A lysine, sitting on a strand just ahead of three consecutive valines, marks the site studied here on a TonB family protein from Cellvibrionales. The binder was a nanobody, and both chains are numbered sequentially, without an antibody numbering scheme. All structures and binding effects below, however plausible, were computed rather than measured.

Target sequence: MRKLVSCFSSLLMLFSYSVYAREFCEDEVPIKSVPPAYPRIESPVGHSGYVVIEFIIDYKGEVTSPKVVVAVSEPTGRFAEPFAEAAIAALNQWSYEPRQIACESSQKFVFELTE

Starting nanobody: QVQLVESGGGLVQAGGSLRLSCAASGRIFSSRPMGWFRQAQGKEREFVATILRISGETYYTNSVKGRFTISRDDATNTVYLQMNSLKPEDTAIYYCAAPGDGDGPWDGGGYSYDYWGQGTQVTVSS

Predicted complex (target, then binder):
């Protein structure tokens, strides 16, 4: 949804304006992505879970301002923090197409331990 | 200054229902996801539910799936937690929470959440 932004675009360069006039990303697909590494944690049982991160795709197509908003692990919650760390580490290596205006996005990372 | 205020807690019989409310400042509510956490006596605070701002997607801890529903009302800057089929193990202090303003990595099991209400007690009798 960019109707205001189109008239706005030529002014936008001076704004570095992407920071002030951010929009929601639609269906941005990364041009570079890596999966999170499963944490190397010694435990008598394997854990599964997921992490959801909200972040900003800036005008250079880089991930900025990642915020973990969900981190779940089962059968115990002990792995939520390691899963979140792994997800952040992966997301920080992602990149997207450069754009005229920064946009807000989210990503779910699933952690499963198959036997 | 208080930015998140929970209400609606109380004593309820097992199998009953309760709806919690969280009144948030417009600045907090309009710019970020909102969540519910709970802490039973003698236990660590745990995630219950979250609702994303952008997509409206909801996430739940497994023990409450199918029983609890998180929702948000943009007209009143309020987040709700509808709790059905309550069990004694749901007894806890329930907290409304929201992510902070900065780059907040998780810190000690608390995701990026830095804004917290005072909590509201829910007690489910057997």

The nanobody's CDR3 loop lay along that target strand, from Lys67 to Ala71, and reached a neighboring helix. CDR1, CDR2 and part of the framework covered adjacent surface.

The first mutant was Pro33→Val + Tyr59→Ile. Pro33, in CDR1, had rested on the target's Glu54 and Val69, and Tyr59, in CDR2, on its Tyr50, Val52 and Val70. With the pair introduced, the predicted complex was far weaker. No reliable binding arrangement emerged, so neither substitution could be blamed individually.

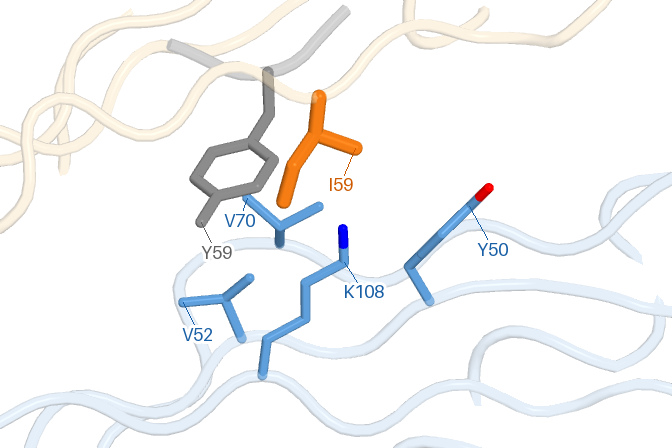
Tyr59→Ile beside target Tyr50, Val52 and Val70, with the old side chain gray, the new one orange and target residues blue. Only one of the repeated predictions is pictured each time, with dashes for its possible hydrogen bonds; some don't hold up in repeat predictions, and the text doesn't count them.

Trp106→His + Ser112→Glu altered CDR3. Trp106 had lain against the target's Val68 and helix residues Glu81, Ala84, Glu85 and Ile88, while Ser112 touched Lys67 and hydrogen-bonded to the Val68 backbone. For predicted binding, the pair was detrimental. The histidine made no lasting contact, the glutamate only grazed Val68, and the binder's Tyr111 lost a hydrogen bond. A smaller, more polar ring probably covered the helix poorly, though the lost strand bonds may have mattered as much.

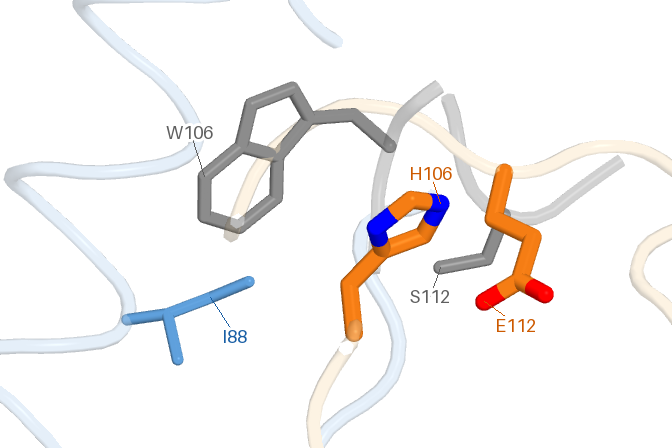
Trp106→His + Ser112→Glu near target Ile88, with the old binder laid onto the new pose.

Tyr111→Asn + Ser112→Ile replaced that serine again, along with a tyrosine that had covered the target's Val70 and Ala71 and hydrogen-bonded to the Ala71 backbone. The model suggested a worse binder. Asn111 lost steady contact, and Ile112 leaned on target Val68 and Val69 without the serine's hydrogen bonds. Nonpolar contact apparently did not make up for what was removed.

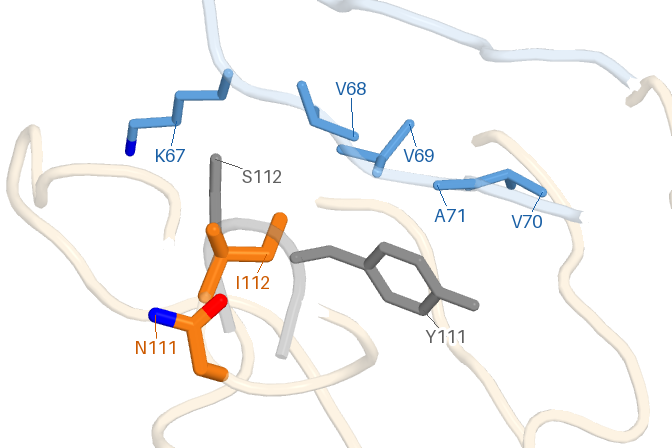
Tyr111→Asn + Ser112→Ile along the target strand from Lys67 to Ala71.

In Arg53→Asn + Asp101→Trp, the CDR2 arginine had touched the target's Phe24 and formed a salt bridge with its Glu104, whereas the CDR3 aspartate had only brushed Lys67. The modelled complex was about as stable as before. Both new side chains barely reached the target, and the binder's Leu52 gained contact with Glu54. The salt bridge thus looked dispensable, unless other changes offset its loss. The starting sequence remained the best design so far.

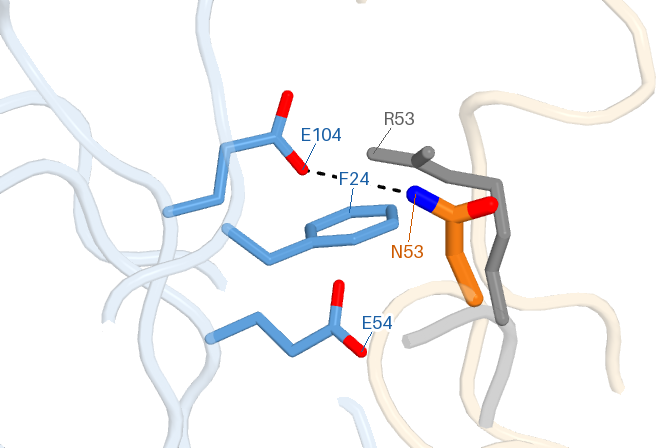
Arg53→Asn near target Phe24, Glu54 and Glu104.

Tyr113→Asn changed a single CDR3 residue, one that had pressed on the target's Val69 and hydrogen-bonded to its backbone. With this substitution, the complex was predicted to be weaker. The asparagine made no stable contact, and the binder shifted, gaining some contacts while Trp106 and Tyr111 gave up part of their packing. Asparagine was probably too short to hold this part of the loop against the strand.

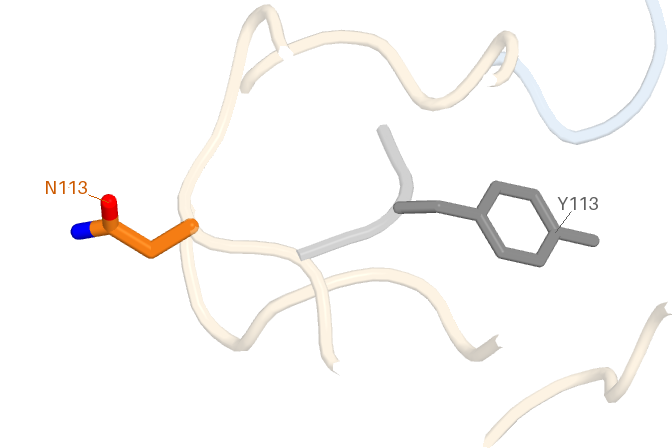
Tyr113→Asn, with the old binder laid onto the new pose and no target residue close enough to be drawn.

Next came Ile54→Leu + Pro105→Asn. The binder's Ile54, in CDR2, had contacted the target's Phe24, Glu104 and Ser105, while Pro105, in CDR3, had no consistent partner. As far as computed binding went, the pair was beneficial, and it was carried forward. Leu54 touched only Phe24 and Asn105 stayed free, but the backbone of the binder's Gly109 gained a hydrogen bond to target Glu81. Removing the rigid proline may have let CDR3 settle, although the contacts did not single out either substitution.

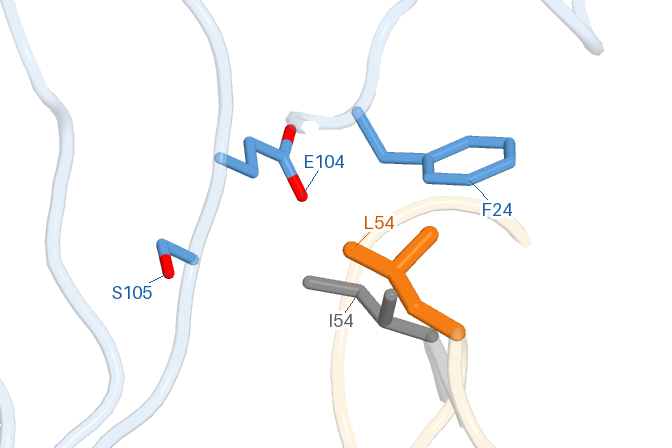
Ile54→Leu beside target Phe24, Glu104 and Ser105.

Gly104→Leu added a side chain where CDR3 had skimmed the target's Ser65, Pro66 and Lys67. This probably made a worse binder, according to the prediction. The leucine barely met the target, and two hydrogen bonds disappeared, from Gly109 to target Glu81 and from framework Asn62 to target Glu74. Glycine permits backbone angles that other residues resist, which the loop may have needed.

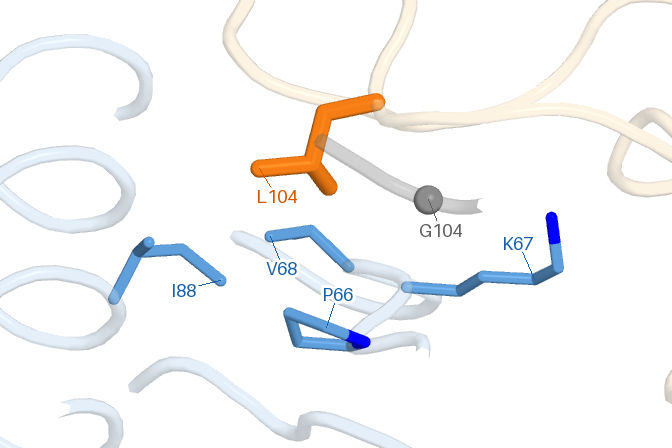
Gly104→Leu near target Pro66, Lys67, Val68 and Ile88, with the old binder laid onto the new pose.

Tyr111→Val + Tyr113→Phe replaced both tyrosines that had lain on the target's valine stretch and bonded to the backbone at Ala71 and Val69. The computed outcome was a destabilized complex. Val111 hardly touched the target, while Phe113 still packed against Val69 but had no hydrogen bond. Tyrosine likely suited this strand by offering a ring for nonpolar side chains and a hydroxyl for exposed backbone.

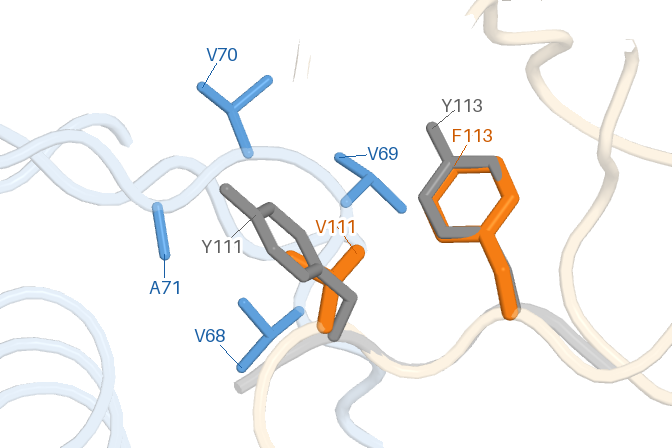
Tyr111→Val + Tyr113→Phe beside target Val68, Val69, Val70 and Ala71.

Pro33→Phe changed only the CDR1 proline that rested on the target's Glu54 and Val69. Once it was introduced, the modelled complex was tighter, making this the best design so far. The phenylalanine kept both contacts and added Lys67, and the binder's neighboring Arg32 gained a salt bridge and a backbone hydrogen bond with Glu54. The ring seemed to fill space over the strands and help seat the arginine, outweighing contacts lost by the binder's Phe47 and Thr50.

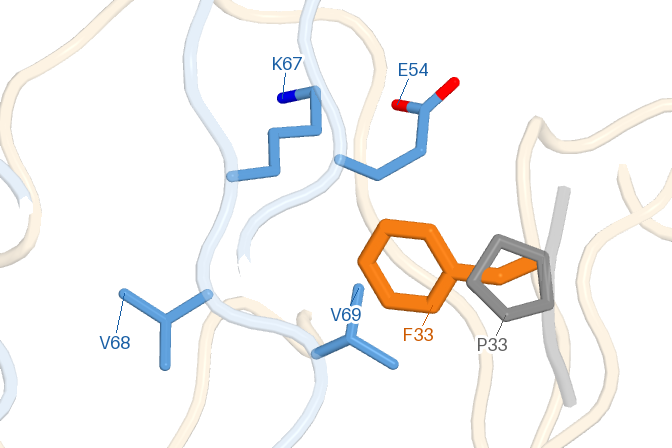
Pro33→Phe among target Glu54, Lys67, Val68 and Val69.

Pro99→Asp + Gly102→Asn involved two CDR3 neighbors of the target's Lys67. The proline had packed against it, and the glycine had bonded to it through its own backbone. The pair was beneficial for predicted binding and was kept. Asp99 added a salt bridge to the lysine, and Asn102 preserved the backbone bond. The binder's Asp103 also paired with target Arg22, while Arg53 lost its bridge to Glu104. Matching these positive target residues with acids was a plausible reason, though neither substitution was tested alone.

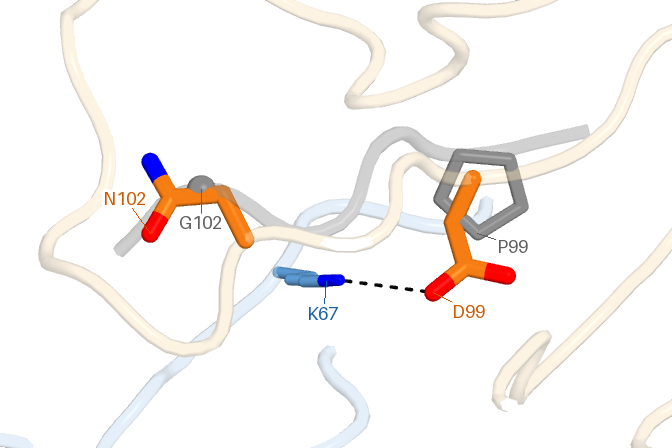
Pro99→Asp + Gly102→Asn around target Lys67.

Arg32→Tyr + Phe33→Trp returned to CDR1. By then Arg32 had a salt bridge to the target's Glu54, hydrogen bonds to Glu54 and Ser65, and contact with Ile56, Lys67 and Glu104. Phe33 covered Glu54, Lys67 and Val69. The prediction pointed to a far worse binder, with no dependable placement on the target. Loss of the charge, crowding by two large rings, or both could have been responsible.

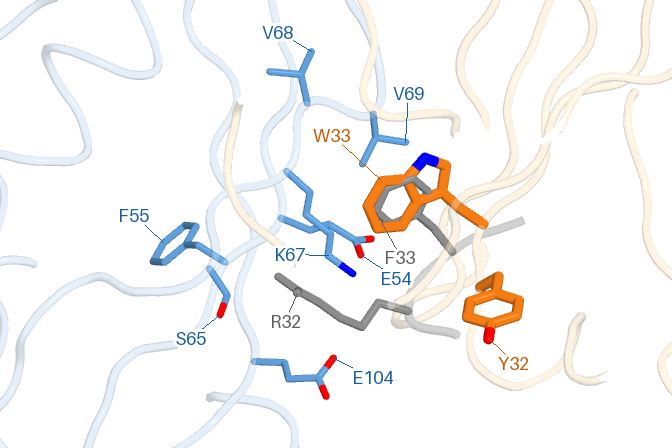
Arg32→Tyr + Phe33→Trp near target Glu54, Ser65, Lys67 and Val69.

In Gly104→Ser + Tyr113→Phe, the glycine had just brushed the target's Ser65, and the tyrosine still held Val69. Together the substitutions destabilized the modelled complex. Ser104 had no steady partner and Phe113 barely reached Val69. The binder's Asn102 lost its bond to Lys67, and Asp103 gave up Arg22 and rearranged against Ser65. Either a less flexible loop or the missing hydroxyl could have explained this.

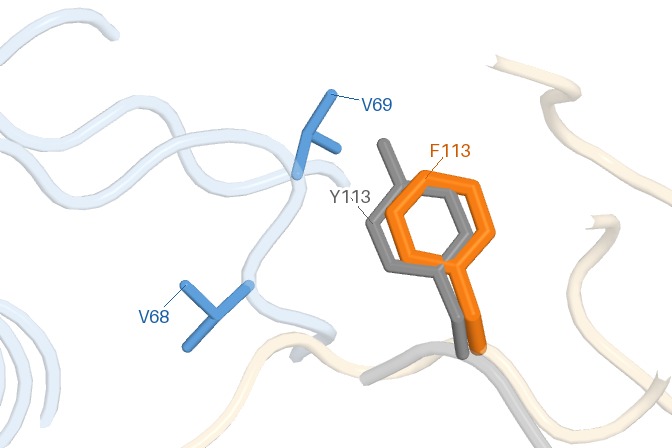
Tyr113→Phe beside target Val68 and Val69.

Phe33→Val + Ser112→Pro removed the ring over the target's Glu54, Lys67 and Val69, together with the serine bonded to its Val68. With both introduced, the predicted complex was much weaker. Val33 touched only Val69, Pro112 only Val68, and the binder shifted, costing Arg32 several contacts. Proline has neither a backbone NH nor a hydroxyl to pair with the strand, and valine was probably too small to stand in for the ring.

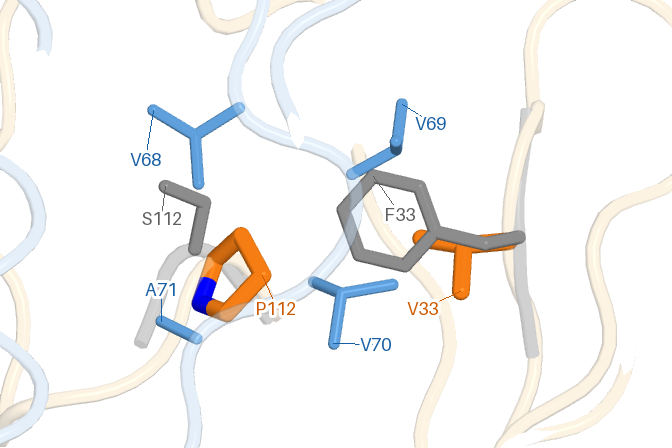
Phe33→Val + Ser112→Pro near target Val68 to Ala71, with the old binder laid onto the new pose.

Leu52→Phe + Tyr59→Ile altered CDR2, where the leucine had touched the target's Glu54 and Val69, and the tyrosine its Val52 and Val70. For computed binding, this was strongly detrimental. Phe52 retained only Val69 and Ile59 only Val52, while the binder's Asn102 and Asp103 lost their polar links to the target. A poorer fit over the valines may have disturbed CDR3 too, but the two effects could not be separated.

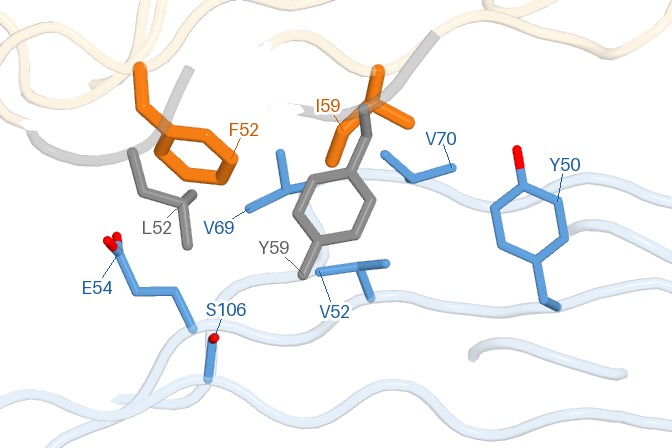
Leu52→Phe + Tyr59→Ile near target Val52, Glu54, Val69 and Val70.

Arg32→Leu changed only the arginine that bonded to the target's Glu54 and Ser65 and lay close to the like-charged Lys67. The model indicated a far worse binder and gave no trustworthy complex. Leucine could supply neither the charge nor the side-chain hydrogen bonds, which suggested that these were worth much more than any relief of repulsion from the lysine.

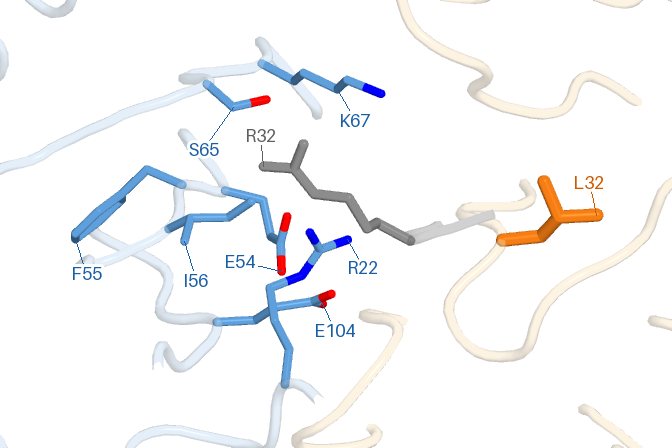
Arg32→Leu near target Glu54, Ile56, Ser65 and Lys67, with the mutant laid onto the earlier design's pose.

In Asp103→Glu + Tyr113→Met, the aspartate had linked the target's Arg22 and Ser65, and the tyrosine had gripped Val69. The predicted outcome was a greatly destabilized complex. Neither replacement kept a steady contact, and the binder's Asn102 lost its bond to Lys67. Keeping the negative charge did not preserve the salt bridge, perhaps because glutamate was too long or because losing the tyrosine loosened the loop.

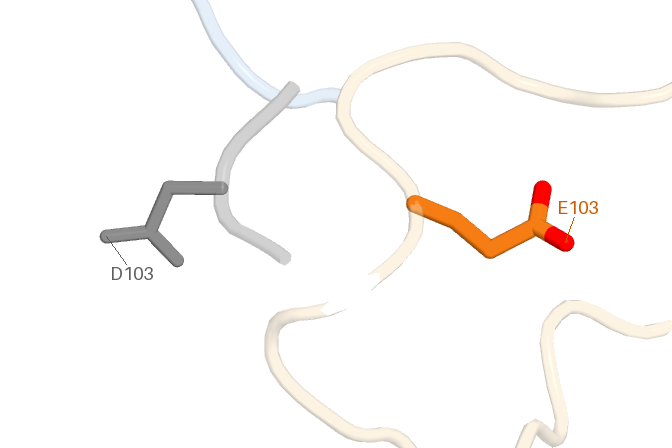
Asp103→Glu, with the old binder laid onto the new pose and no target residue close enough to be drawn.

The best design overall carried Pro33→Phe + Ile54→Leu + Pro99→Asp + Gly102→Asn + Pro105→Asn. It was predicted to bind far better than the starting nanobody, with a confidently modelled interface.

Final sequence: QVQLVESGGGLVQAGGSLRLSCAASGRIFSSRFMGWFRQAQGKEREFVATILRLSGETYYTNSVKGRFTISRDDATNTVYLQMNSLKPEDTAIYYCAADGDNDGNWDGGGYSYDYWGQGTQVTVSS

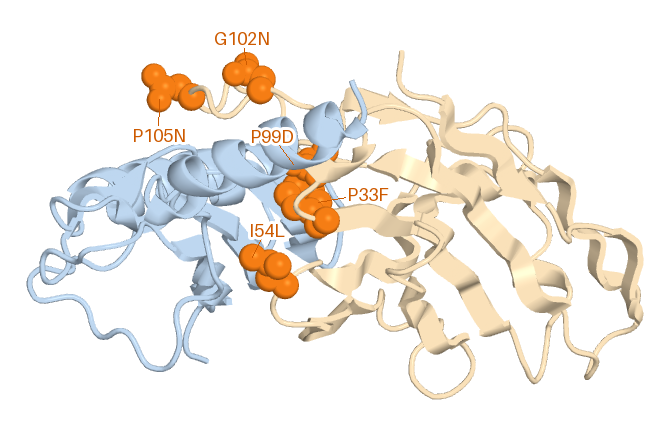
The whole final complex, with the target pale blue, the binder pale orange and side chains that differ from the start as orange spheres.

The predictions favored a binder that covered the target's Lys67 to Ala71 strand while hydrogen-bonding to its backbone. Single substitutions gave the clearest guidance: arginine at binder position 32 for target Glu54 and Ser65, phenylalanine at 33 over Lys67 and Val69, tyrosine at 113 against Val69, and glycine at 104, probably for loop shape.

Paired substitutions more tentatively supported aspartates at binder positions 99 and 103, facing target Lys67 and Arg22, and a small hydrogen-bonding serine at 112. They also supported Trp106 against the helix, and Leu52, Tyr59 and Tyr111 over the target's valines. The predictions argued against removing the charge at 32, adding bulk at 104, or trading the aromatic contacts and strand hydrogen bonds for side chains that could not reproduce them.